# Editing a minibinder against the myosin-Ih TH1 domain

The target is the TH1 domain of human unconventional myosin-Ih.

Target sequence: KDGYTESLNQPFVNSRIDEGDINPKVLQLISHEKIQYGVPVIKYDRKGFKARQRQLILTQKAAYVVELAKIKQKIEYSALKGVSTSNLSDGILVIHVSPEDSKQKGDAVLQCGHVFEAVTKLVMLVKKENIVNVVQGSLQFFISPGKEGTIVFDTGLEEQVYKNKNGQLTVVSVR

Starting minibinder: MRTKEEVEELLKEAYRELEEAEEEKRRARKGKSSKKEIEKAEKAAAKARDNYFQLVKEFAKAESKEQ

Predicted complex (target, then binder):
Amino acid sequence: KDGYTESLNQPFVNSRIDEGDINPKVLQLISHEKIQYGVPVIKYDRKGFKARQRQLILTQKAAYVVELAKIKQKIEYSALKGVSTSNLSDGILVIHVSPEDSKQKGDAVLQCGHVFEAVTKLVMLVKKENIVNVVQGSLQFFISPGKEGTIVFDTGLEEQVYKNKNGQLTVVSVR
Amino acid sequence: MRTKEEVEELLKEAYRELEEAEEEKRRARKGKSSKKEIEKAEKAAAKARDNYFQLVKEFAKAESKEQ
């Protein structure tokens, strides 16, 4: 599995996921779009923060968060408000969506060892000024109308991801 | 003002520098380096991460202007 450190020992590539790695049902659902990039990610549920193995698939029009045979979230770039990452080595990548767009479920909270590659690919495809935010300390994200969650970034001896006493997602990386 | 192509080349260089800084950090920790040497490597890696994202922000600005 490609963690942060292992991922940095690898050069940038066009994609980390070939079409053969994508379930045929998903390929059919997005057949009218051109896949530009794909990468395995961990997605943290907006409520409860359960970690899920997903594929992040980027086309010319949208970012897709994909379970094996199902599209769990489609974020059209027109609805993408921004992308946040921490200033640490945790690989956290949050894709922010417009809260006014009723089609959007909420921000996608992801963790990717290839975070530098993935953010770069998103910028190339989204083509919006000022969408990248690098945060220190904590980050708020949109869960649903009127409801936000918080991610707290810290450093420690071991990498950890857990929900703290205040209900916030705590992400610990090694300095 | 840098062009998209110029920033893209700078990104490639910045990524290589980031990779080298993170590798040096790993070697310092494994190689029994002093605490000060490890701290220096940690700070260099942090700076390289910041430098990379600063260039990504610059690239986003250049990309948005090309329409």
């Amino acid at each position: 599995k490609d963690g942060y450190t292992e991922s940095l020992n690898q050069p940038f590539v066009n994609s980390r996921i070939d079409e053969g790695d994508i379930n045929p049902k998903v390929l059919q659902l997005i057949s009218h779009e051109k896949i530009q990039y794909g990468v395995p990610v961990i997605k943290y549920d907006r409520k409860g923060f359960k970690a899920r193995q997903r594929q992040l698939i980027l086309t010319q029009k949208a970012a897709y968060v994909v379970e094996l045979a199902k599209i769990k979230q489609k974020i059209e770039y027109s609805a993408l408000k921004g992308v946040s990452t921490s200033n640490l080595s945790d690989g956290i990548l949050v894709i922010h969506v417009s809260p006014e767009d009723s089609k959007q479920k909420g921000d996608a909270v992801l963790q990717c060892g290839h975070v530098f590659e993935a953010v770069t690919k998103l910028v190339m495809l989204v083509k919006k000024e000022n969408i990248v935010n690098v945060v220190q300390g904590s980050l708020q994200f949109f869960i649903s109308p009127g409801k936000e969650g918080t991610i707290v970034f810290d450093t420690g001896l071991e990498e950890q991801v857990y929900k703290n006493k205040n209900g916030q997602l705590t992400v610990v990386s090694v300095r | 003002m840098r062009t998209k192509e110029e920033v893209e080349e700078l990104l490639k260089e910045a990524y290589r520098e980031l990779e080298e800084a993170e590798e040096e950090k790993r070697r310092a920790r494994k190689g029994k380096s002093s605490k000060k040497e490890i701290e220096k490597a940690e700070k260099a890696a942090a700076k390289a991460r910041d430098n990379y994202f600063q260039l990504v922000k610059e690239f986003a600005k250049a990309e948005s202007k090309e329409q």

None of these binders has been made or tested, so every structure and every effect on binding is a prediction.

Design 1 is Y15H/A60G/S64D. In the starting binder, our first parent, Tyr15 lies against target Leu8 and Phe12 and hydrogen-bonds to the Gln10 backbone. Ala60 touches target Val123, and Ser64 meets target Lys128 and Glu129. The design ranks far lower. The binder shifts, placing His15 against target Phe12, Phe116 and Glu117, while Lys25 and Glu42 lose target Arg175. That movement may explain the drop, but no single edit can be blamed.

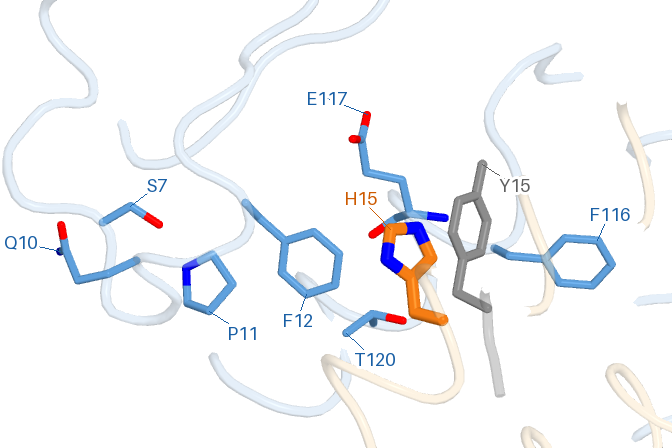
Y15H near target Gln10, Phe12, Phe116 and Glu117, with the old side chain gray, the new one orange and target residues blue. In every panel, a dashed line is a polar contact in that particular model; some don't hold up in repeat predictions, and the text doesn't count them.

Design 2 makes R26L/E42K/R49S. The parent's Arg26 touches target Thr5, Glu42 meets target Arg175, and Arg49 lies across target Leu88 and Phe116. This also ranks far lower. Leu26 only grazes Thr5, Ser49 keeps Phe116 but loses Leu88, and Lys42 stays beside Arg175, which binder Lys25 releases. Shortening residue 49 and putting a positive charge next to an arginine are both plausible costs.

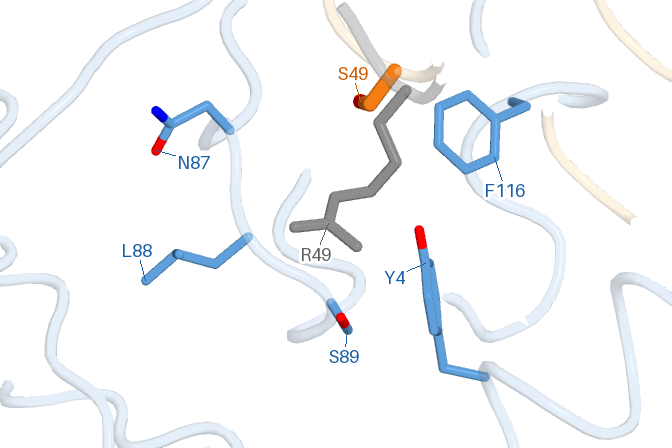
R49S beside target Leu88, Ser89 and Phe116.

Design 3 combines Y15H/F53W/E63A. Besides Tyr15, with its contacts to target Leu8, Gln10 and Phe12, it replaces Phe53, which sits among target Thr85, Phe116, Val119 and Val134, and Glu63, which touches target Lys127. It ranks higher and becomes the parent. His15 now meets target Tyr4, Ala63 keeps Lys127, and Trp53 occupies the same largely hydrophobic patch. The larger ring may fill it better, though the edits are not tested separately.

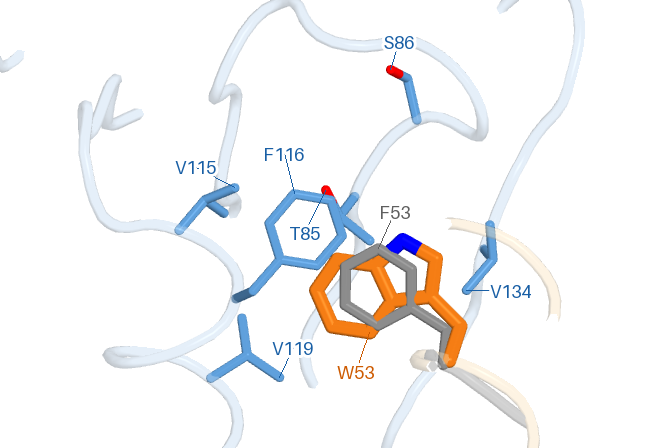
F53W among target Thr85, Phe116, Val119 and Val134.

Design 4 tries L18Y/K25Y/S64D. Leu18 rests on target Phe116, Lys25 touches target Arg175 and hydrogen-bonds to its backbone, and Ser64 meets target Lys128 and Glu129. The ranking hardly moves, so the parent stays. Both tyrosines keep their predecessors' partners, although Tyr25 lacks the hydrogen bond. Asp64 bonds to the Glu129 backbone but brings two negative charges together, so gains and losses may cancel.

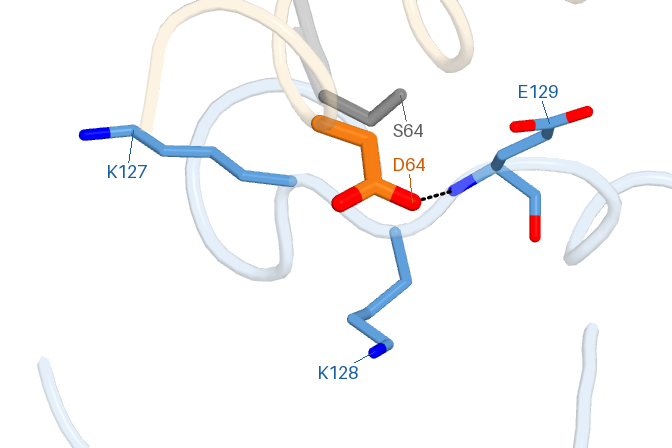
S64D beside target Lys127, Lys128 and Glu129.

Design 5 is K25Q/A63D/S64E, changing the residues that touch target Arg175, Lys127 and the Lys128–Glu129 pair, respectively. It ranks about level with the parent and is set aside. Gln25 and Asp63 make only glancing contact, while Glu64 keeps its neighbors but sits near the like charge of Glu129. New contacts from the binder's first helix to target Pro11 and Phe12 may compensate.

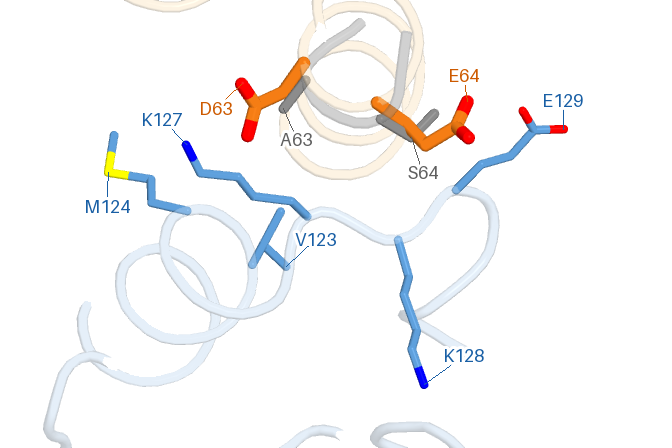
S64E and A63D near target Val123, Lys127, Lys128 and Glu129.

Design 6 brings W53Y/F59Y/S64A. Trp53 covers target Thr85, Phe116, Val119 and Val134, Phe59 lies on target Val123 and Met124, and Ser64 meets target Lys128 and Glu129. The rank is essentially unchanged, and the parent stays. Tyr53 gives up Val119 but reaches target Val132 and hydrogen-bonds to Thr85, while Tyr59 and Ala64 preserve the old contacts. The patch around residue 53 seems to accept another aromatic ring.

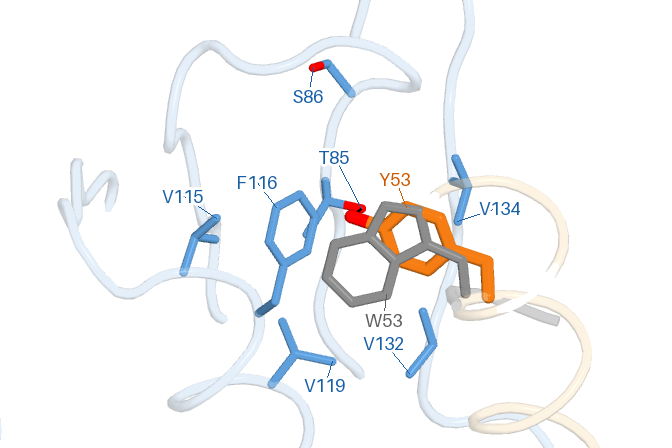
W53Y among target Thr85, Phe116, Val119, Val132 and Val134.

Design 7 makes R49L/W53M/S64R. Arg49 hydrogen-bonds to the backbone of target Asn87 and lies along Leu88, Ser89 and Phe116. Trp53 fills its hydrophobic patch, and Ser64 touches target Lys128 and Glu129. The result ranks far lower. The binder moves: Leu49 leaves the target's Asn87–Ser89 loop, Met53 touches only target Val132 and Val134, and Arg64 keeps just Glu129. Losing both the ring and the arginine's hydrogen bond probably unseats the second helix.

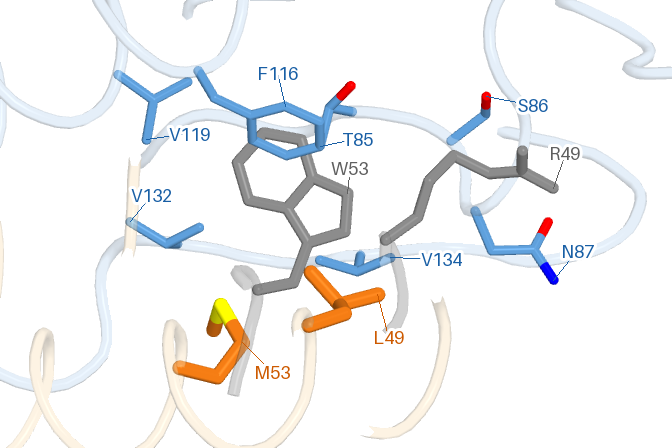
W53M and R49L near target Asn87, Phe116, Val132 and Val134.

Design 8 tries K12I/K25R/Y52F. Lys12 brushes target Leu8 and Asn9, Lys25 bonds to the backbone of target Arg175, and Tyr52 leans on target Phe116 while hydrogen-bonding to Thr120. It ranks about the same and is not kept. Ile12 contacts target Ser7, Leu8 and Pro11, and Arg25 bonds to the backbones of target Val174 and Arg175. Phe52 adds target Phe12 but has no hydroxyl for Thr120, which may offset the gains.

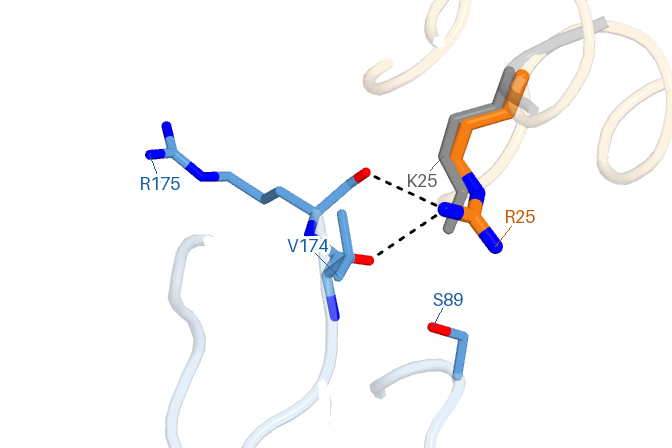
K25R beside target Ser89, Val174 and Arg175.

Design 9 is K12I/K25R/F59Y. Again Lys12 starts at the edge of target Leu8 and Asn9 and Lys25 on target Arg175, while Phe59 touches target Val123 and Met124. This combination ranks slightly higher and becomes the parent. Ile12 meets target Pro11, Arg25 bonds to the backbones of target Val174 and Arg175, and Tyr59 keeps Met124. Arginine's extra hydrogen-bond donors may help. The difference from design 8 could come from retaining Tyr52, adding Tyr59, or both.

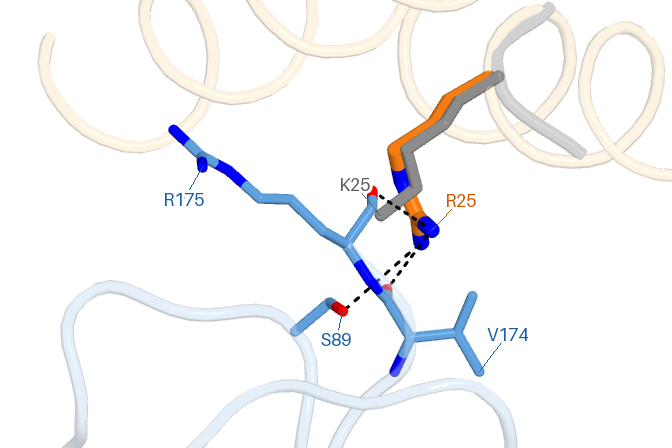
K25R with target Ser89, Val174 and Arg175.

Design 10 introduces R29N/G31E/E42V. Arg29 touches target Val174, Glu42 touches target Arg175, and Gly31, in the loop between the binder's helices, has no lasting contact. It roughly ties with the parent, which stays. Asn29 bonds to the Arg175 backbone, Val42 still meets that arginine, and Glu31 finds no stable partner. A negative charge at 42 appears dispensable, at least alongside these edits.

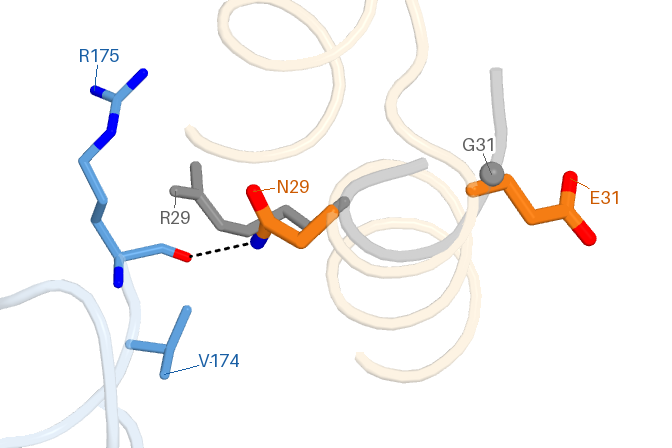
R29N and G31E, shown with target Val174 and Arg175.

Design 11 makes R26I/E42W/W53Y. In this parent Arg26 has no regular partner, Glu42 meets target Arg175, and Trp53 covers its usual patch. Ranking neither clearly higher nor lower, the design is dropped. Ile26 remains unengaged, Trp42 lies against Arg175, and Tyr53 again trades target Val119 for Val132 and a hydrogen bond to Thr85. This supports tyrosine as a workable substitute at 53.

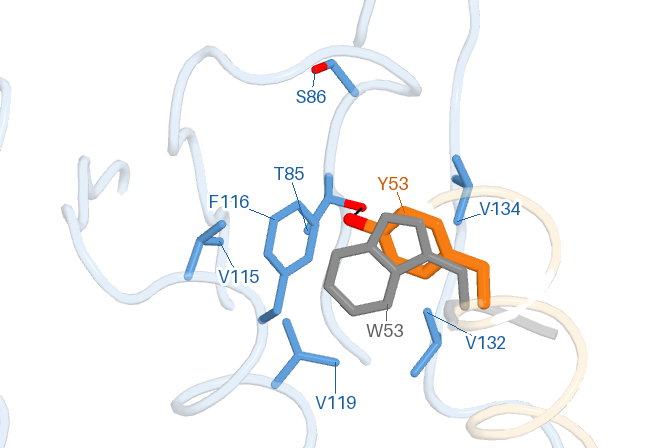
W53Y with target Thr85, Phe116, Val119, Val132 and Val134.

Design 12 is R25L/W53P/Y59K. Arg25 bonds to the backbones of target Val174 and Arg175, Trp53 sits against target Phe116 and its neighbors, and Tyr59 rests on target Met124. It ranks far lower. The binder cannot be placed reliably, so there are no contacts to explain the result. Proline tends to disrupt helices, and losing two aromatic rings and the arginine's hydrogen-bond donors could add to the damage.

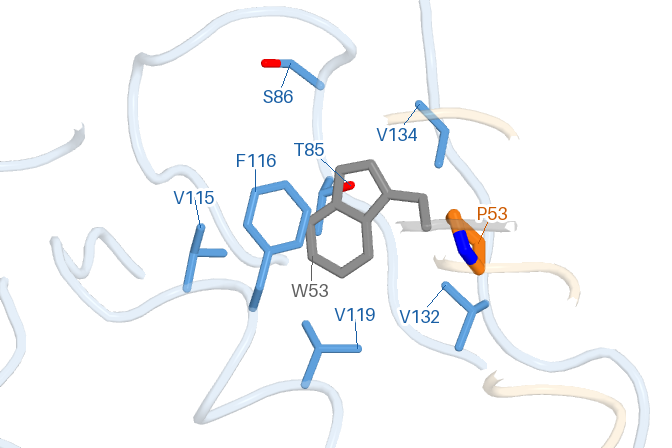
W53P, shown with target Thr85, Phe116, Val119 and Val134.

Design 13 tries E8V/W53L/Y59T. Glu8 and Tyr59 both touch target Met124, and Trp53 spans target Thr85, Phe116, Val119 and Val134. Here too the design ranks far lower. Val8 scarcely reaches Met124, Thr59 meets target Val123 instead, and Leu53 loses Val119. The smaller side chains probably cover less hydrophobic surface. Since Tyr53 also gives up Val119 in designs that hold their rank, that contact alone is an unlikely explanation.

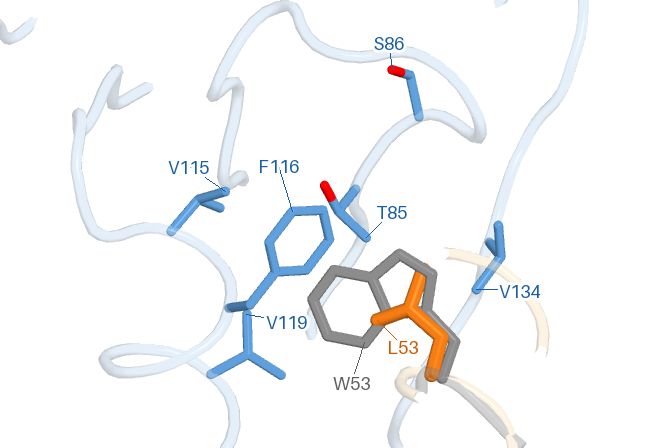
W53L among target Thr85, Phe116, Val119 and Val134.

Design 14 combines E19M/R29H/A60G. Glu19 has no consistent contact, Arg29 touches target Val174, and Ala60 skims target Val123, Lys128 and Glu129. It ranks slightly higher and is kept. Met19 just brushes target Phe116, while His29 and Gly60 repeat the old contacts, so the edited sites explain little. Elsewhere, binder Glu22 and Arg49 gain hydrogen bonds to target Ser89, perhaps outweighing the bond Arg25 loses to target Arg175.

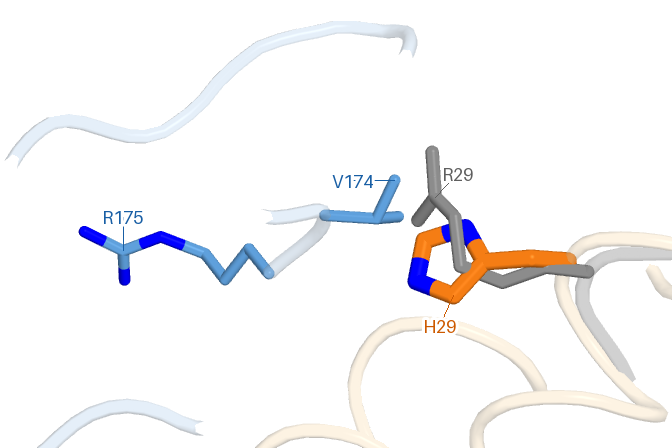
R29H beside target Val174 and Arg175.

Design 14 is the best overall. Carrying K12I/Y15H/E19M/K25R/R29H/F53W/F59Y/A60G/E63A, it ranks far higher than the start, and its interface is predicted with confidence.

Final minibinder: MRTKEEVEELLIEAHRELMEAEEERRRAHKGKSSKKEIEKAEKAAAKARDNYWQLVKEYGKAASKEQ

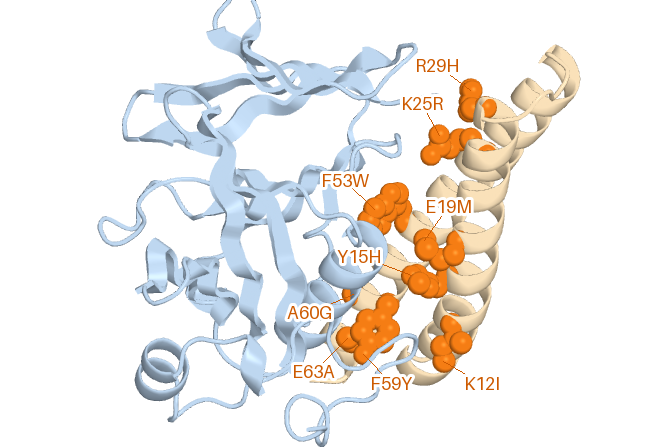
The final complex, with the target pale blue, the binder pale orange and the side chains that differ from the start as orange spheres.

What the predictions favor most consistently is an aromatic ring at binder position 53, against target Thr85, Phe116, Val119 and Val134. Tryptophan is in the best design and tyrosine holds level, whereas every design with methionine, leucine or proline there ranks far lower, always alongside other edits. Around this center, binder Leu18 and Tyr52 cover Phe116, with the tyrosine's hydroxyl reaching target Thr120. Val56 and an aromatic residue at 59 extend the nonpolar contact to target Val123 and Met124.

At the target's loops, the predictions favor long side chains that can hydrogen-bond: binder Arg49 to target Asn87 and Ser89, Arg25 to target Ser89 and Val174, and Glu22 to target Ser89. Binder positions 29, 42, 63 and 64 appear more forgiving. The changes to avoid, judging from combined edits, are removing the ring at 53, replacing Arg49 with a shorter uncharged residue, giving up the aromatic at 59, and placing a positive charge at 42 beside target Arg175.